# Mutating a nanobody against a DUF7508 domain

The starting design is a 112-residue nanobody (VHH) that lies across a largely helical face of a DUF7508 domain-containing protein from a Rhodospirillaceae bacterium.

Target: MSIRLDKPWIEFSKQSIDRLTGHLGVYQLANAGKEIIYIGVAGARSRFGLRGELQKWLELDDIATSFFRLEVTMAYKTRHAELLQIFLYDFKRLPLANKNLNVKSMGRLNVG

Starting design: EVQLVESGGGLVQAGGSLRLSCVASGISISDNALAWYRQPPGNERDWVATIVLSLTAEADSVKGRFTVSRDNAKNTLYLQMNSLEPEDTATYYCWDFDDKIWGQGTLVTVSS

Numbering is sequential along each chain, without an antibody scheme. All structures and outcomes here are unverified computational predictions, not measurements.

The binder's CDR2 residues V52, L53 and L55 cover the target helix carrying A81, L84, Q85, L88 and Y89. In CDR3, F97 rests against target L84 and L94, while D98, D99 and K100 make polar contacts nearby. Framework residues Y37 and W47 meet the target around K99.

## Trial 1

F97V with D98E is predicted to weaken binding. Binder F97 had covered target L84 and L94, while D98 touched target K77 and hydrogen-bonded to H80. Valine offers less hydrophobic surface and glutamate moves the charge outward, but the variant cannot be placed reliably, so neither explanation can be checked.

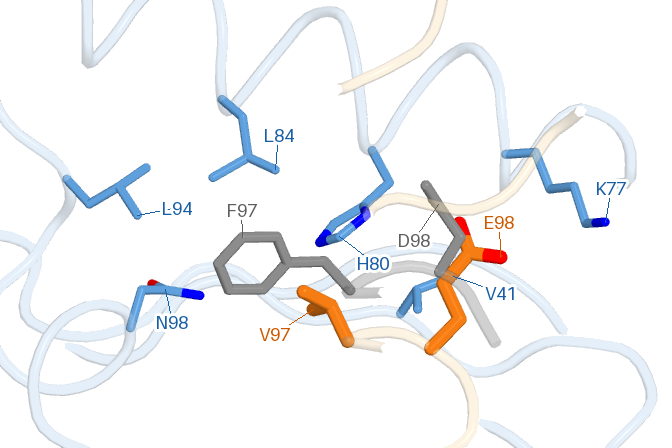
F97V and D98E near target K77, H80, L84 and L94, with old side chains gray, new ones orange and target residues blue. These views use one predicted model apiece and draw its polar contacts as dashes; the discussion ignores those that don't recur across predictions.

## Trial 2

Our model estimates that N32W with F97N diminishes binding. In CDR1, bulky tryptophan replaces an asparagine that only grazed target K77. Polar N97 plausibly suits the target's leucines poorly, although the new binding geometry is uncertain.

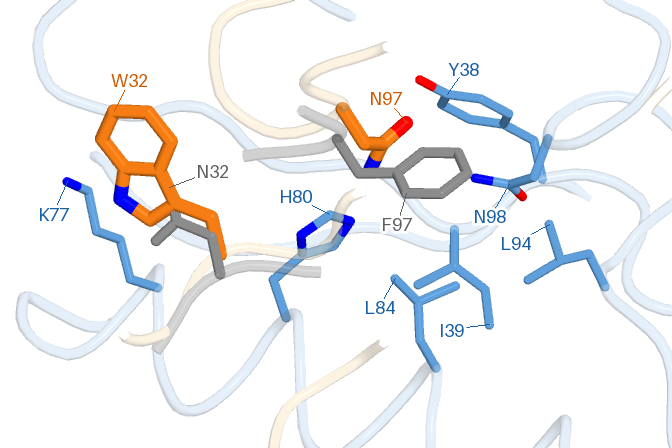
F97N and N32W near target K77, H80, L84 and L94.

## Trial 3

With L53Y and D99T, the binder is expected to hold the target less firmly. L53 lay against target Q85, and D99 formed a salt bridge with target K77 that neutral threonine cannot make. No dependable placement emerges to show which change matters.

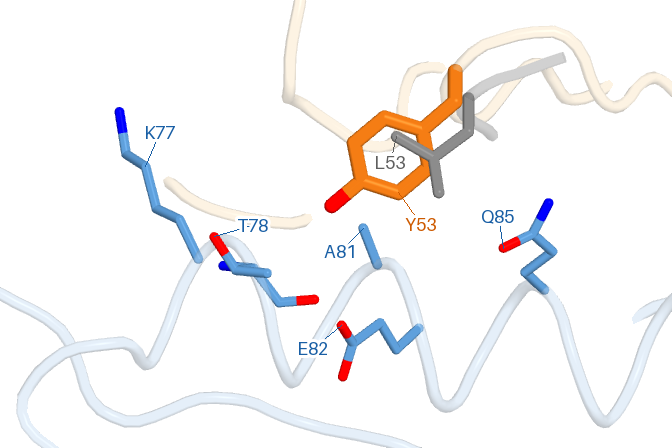
L53Y laid onto the earlier design's pose, near target A81, E82 and Q85.

## Trial 4

A57V with D98Y merits a look, as it greatly improves predicted binding. In CDR2, V57 presses against target L88 and K92, which alanine hardly reached. Y98 gives up the hydrogen bond to target H80 and lies against V41, Y76 and K77.

The binder shifts, gaining a hydrogen bond from N32 to target K77 but losing the D99 salt bridge and the bond from K100 to the target V41 backbone. Added nonpolar contact probably outweighs these losses. Both mutations are carried forward.

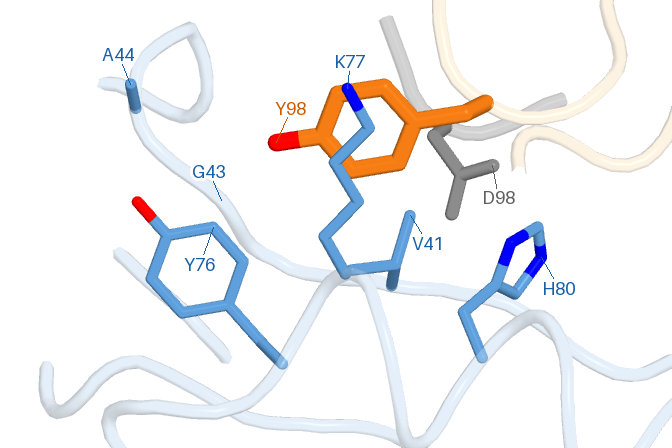
D98Y near target V41, Y76, K77 and H80.

## Trial 5

After A33I and W95F, the modelled binder grips more loosely than the best design so far. In CDR1, I33 reaches target A81 and L84, but binder V52 loses A81. In CDR3, F95 only brushes target G107, whereas tryptophan covered L101. The smaller ring may cost more than isoleucine adds.

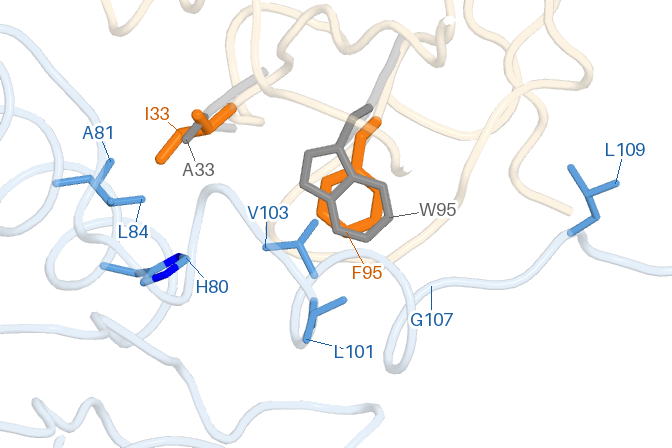
W95F and A33I near target A81, L84, L101 and G107.

## Trial 6

The interface with S30H and S54T is likely about as good as that of the best design so far. H30 skims target K77, where serine had no stable contact, and T54 touches target Q85 as lightly as serine did. Both positions appear peripheral, and neither mutation is kept.

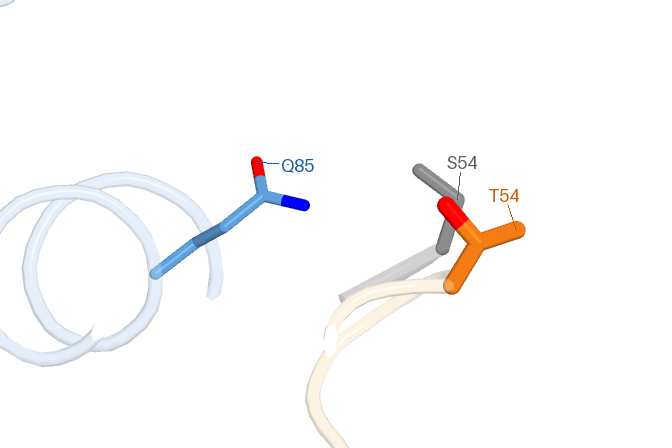
S54T beside target Q85.

## Trial 7

For D31L with N32G, the prediction is essentially no difference. Binder residue 31 grazes target A81 either way. Glycine removes the hydrogen bond from N32 to target K77, suggesting that this bond contributes little. The pair is not kept.

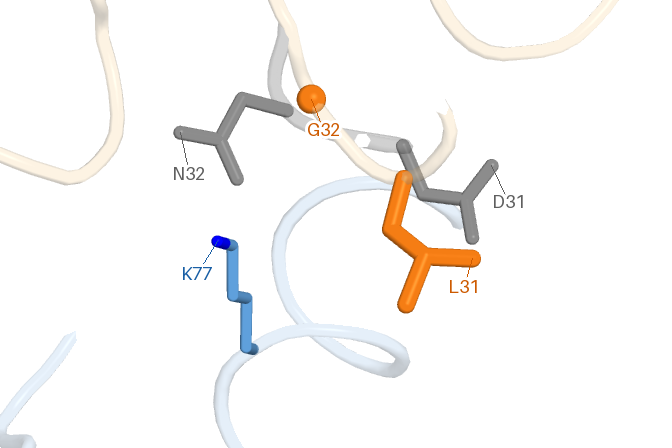
D31L and N32G near target K77.

## Trial 8

Our model estimates that V52I with L55F reduces binding. I52 retains valine's contacts with target A81, L84, Q85 and L88, but its backbone loses a hydrogen bond to Q85. F55 keeps target Q85 and L88 but loses Y89. Larger side chains may fit this helix less snugly.

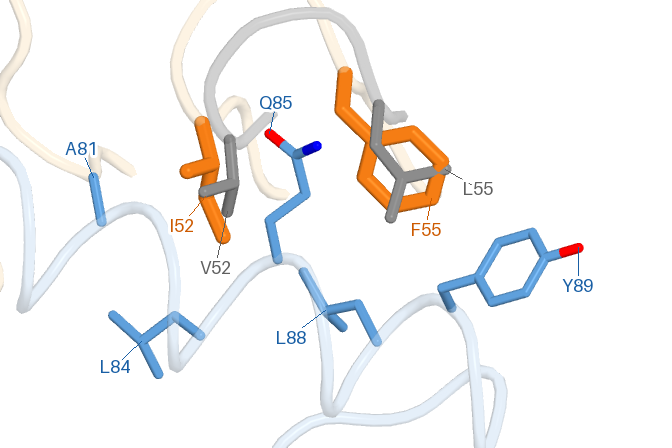
V52I and L55F near target A81, L84, Q85, L88 and Y89.

## Trial 9

With F97V and I101G, the binder is predicted to hold far less firmly. F97 had rested on target L94 and N98, whereas valine makes no lasting contact. Binder I101 had none to lose, though glycine could loosen CDR3. The binder shifts and V52 leaves target Q85 and L88, suggesting that the disruption spreads to CDR2.

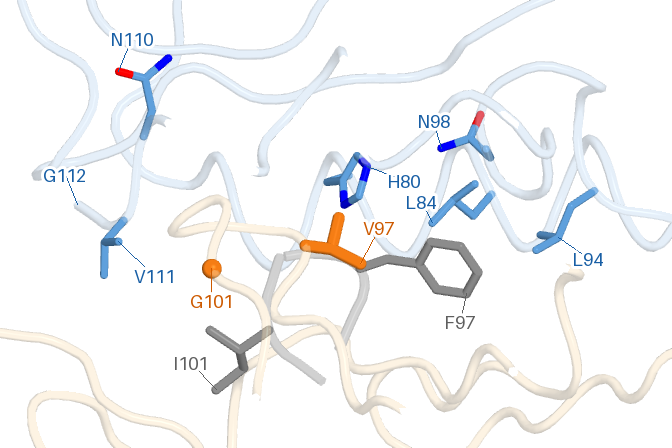
F97V and I101G near target L94, N98 and N110.

## Trial 10

F97L with Y98K merits a look, as it severely impairs predicted binding. It removes the rings that met target L94 and N98 on one side and V41, Y76 and K77 on the other. Lysine might also be repelled by target K77, but the variant's position is too uncertain to tell.

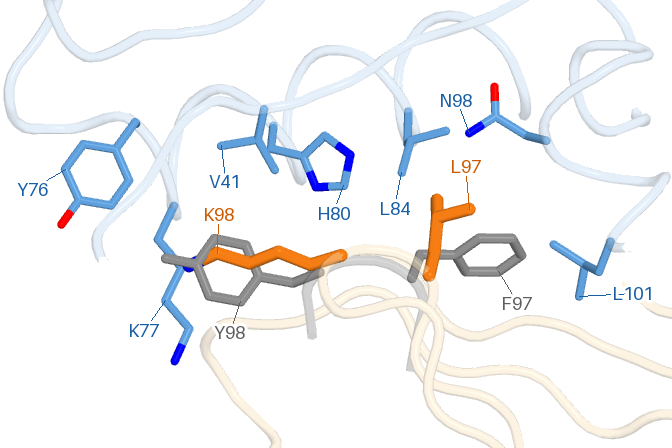
F97L and Y98K laid onto the earlier design's pose, near target V41, Y76, K77 and N98.

## Trial 11

After L53S and F97H, the binder is expected to grip more loosely. L53 had spanned target A81, E82 and Q85, whereas serine just reaches Q85. H97 loses target L94 and makes only glancing contacts. The binder shifts, drawing V52 and L55 off target L88. Both replacements are smaller and more polar, which probably suits these sites poorly.

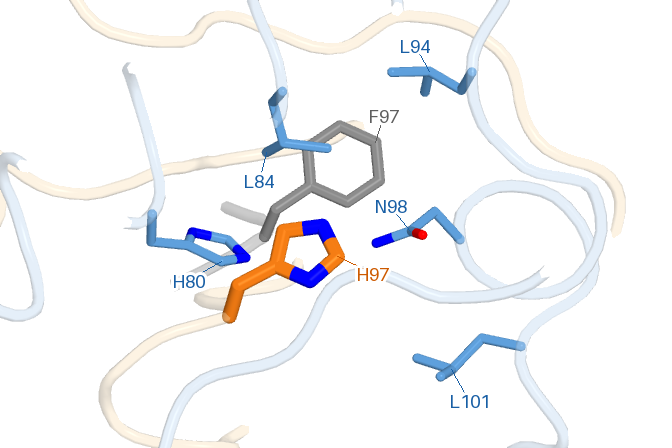
F97H near target H80, L84, L94 and N98.

## Trial 12

The interface with T50Q and Y98F is likely far worse than that of the best design so far. In CDR2, longer glutamine replaces a threonine lying just beside target L88 and L94, while residue 98 loses only its hydroxyl. Without a reliable placement, crowding at 50 cannot be distinguished from a need for that hydroxyl.

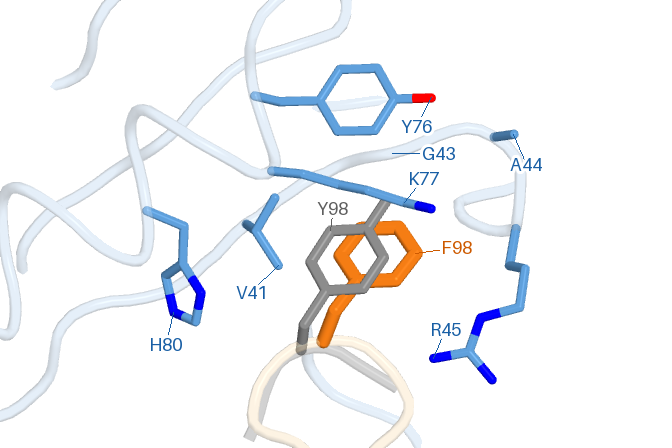
Y98F near target V41, R45, Y76 and K77.

## Trial 13

For D31Q with N32Y, the prediction is better binding. Q31 still grazes target A81, and Y32 hydrogen-bonds to target K77 as asparagine did. Elsewhere, binder T50 settles against target L88, and K100 trades its salt bridge with target E53 for a hydrogen bond to Y38. The mutated residues' own contacts do not explain the gain. Both are carried forward.

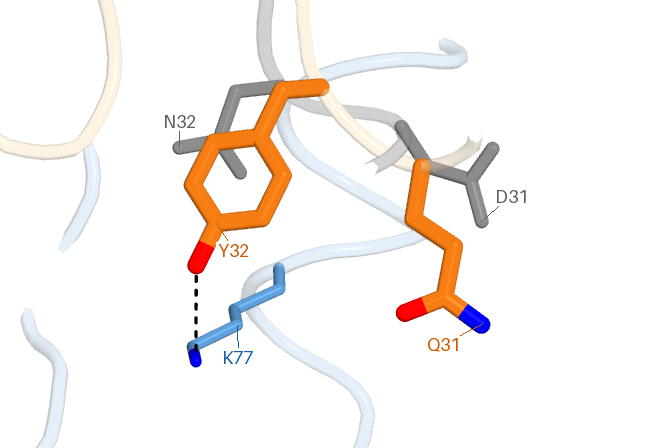
N32Y and D31Q near target K77.

## Trial 14

Our model estimates that T56S with V57L boosts binding. Binder residue 56 stays clear of the target. L57 exchanges target L88 for R93 while keeping K92, so its extra reach may let it lie along the nonpolar stems of these basic residues.

Binder Y37 and R45 gain contact with target V103, and S54 hydrogen-bonds to target Q85, although the hydrogen bonds from Y32 and the V52 backbone disappear. Both mutations are carried forward.

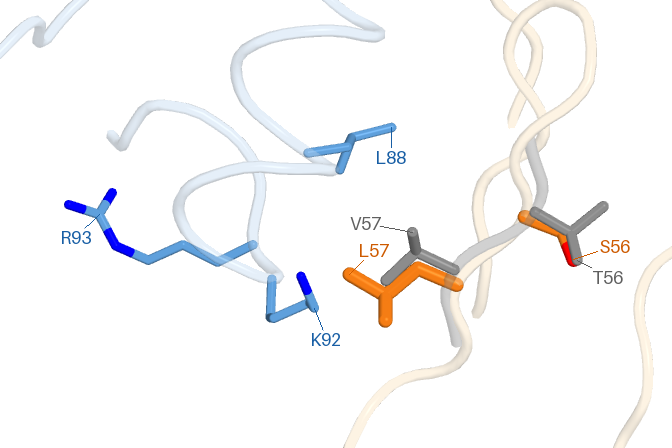
V57L and T56S near target L88, K92 and R93.

## Trial 15

With S30T and K100L, the modelled binder holds less firmly. Residue 30 makes no stable contact in either form. Leucine cannot replace the hydrogen bond from K100 to target Y38 and only brushes target Y38 and R45, making it the likelier cause.

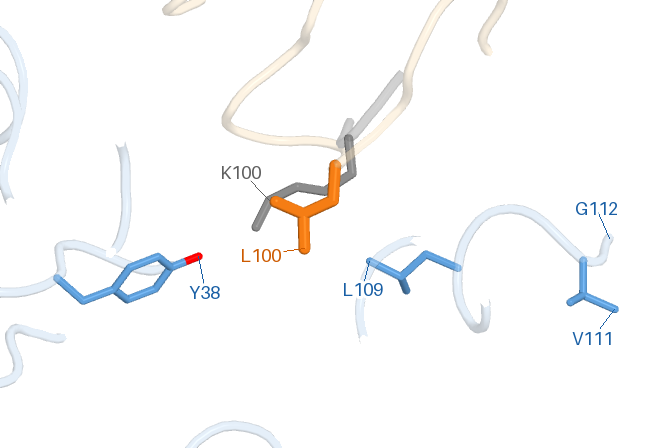
K100L near target Y38, L109, V111 and G112.

## Trial 16

A33T with V52L merits a look, as it sharply lowers predicted binding. T33 lightly touches target A81 as well as L84, and L52 meets the same helix residues as valine. However, the binder shifts, with L53 losing target E82 and Y37 losing target V103. Extra bulk against the helix may displace the wider interface.

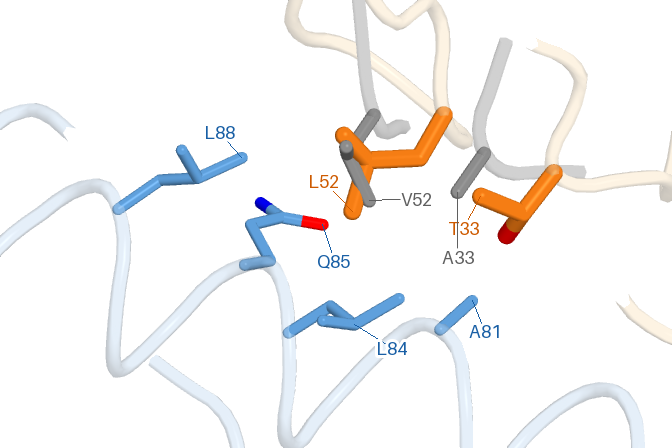
V52L and A33T near target A81, L84, Q85 and L88.

## Trial 17

After L55N and W95Y, the binder is expected to grip more loosely. Polar N55 keeps target Q85 but loses L88 and Y89, probably sacrificing useful hydrophobic contact. Y95 meets target L101 instead of N102, and binder Y37 and R45 lose target V103.

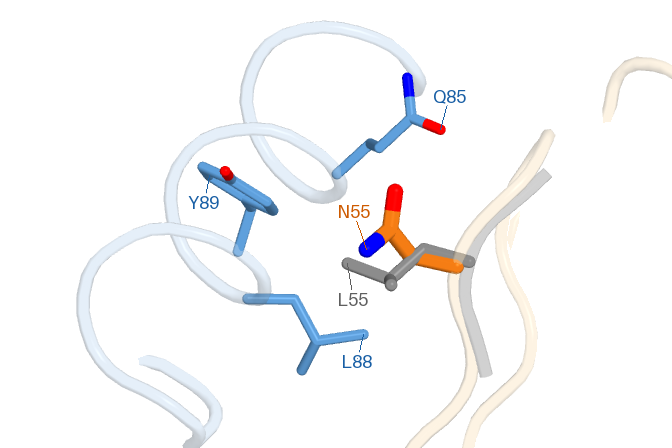
L55N near target Q85, L88 and Y89.

## What the target wants

The best design comes from trial 14 and is predicted to bind far better than the start, with a confidently modelled interface. It carries D31Q, N32Y, T56S, A57L and D98Y.

Final design: EVQLVESGGGLVQAGGSLRLSCVASGISISQYALAWYRQPPGNERDWVATIVLSLSLEADSVKGRFTVSRDNAKNTLYLQMNSLEPEDTATYYCWDFYDKIWGQGTLVTVSS

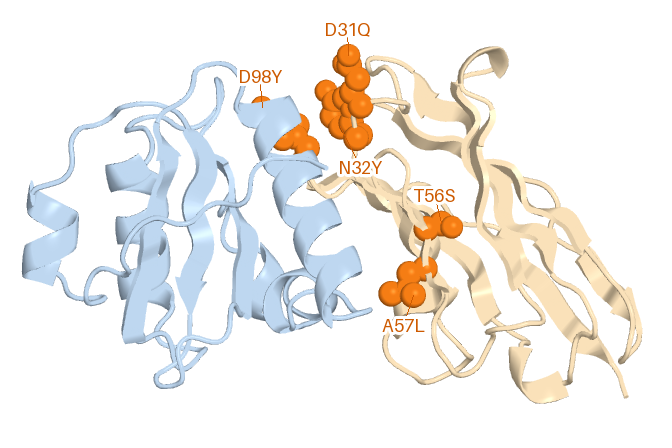
The final complex, with the target pale blue, the binder pale orange and side chains that differ from the start shown as orange spheres.

Because mutations came in pairs, individual preferences remain inferences. The predictions favor aliphatic side chains in CDR2: compact V52 with L53 and L55 along the target helix from A81 to Y89, and L57 against target K92 and R93.

In CDR3, they favor aromatic W95 at target N102, F97 at L94, and Y98 against V41, Y76 and K77. Polar contacts complete the interface, with binder D99 pairing with target R45, K100 bonding to target Y38, and S54 to target Q85. Framework Y37, R45, W47 and W102 cover the target from L94 to V103.

Binder positions 30 and 31 appear tolerant. The predictions argue against enlarging A33 or V52, making L53 or L55 polar, removing the polar tip of K100, or replacing W95, Y98 and especially F97, for which every variant fared worse.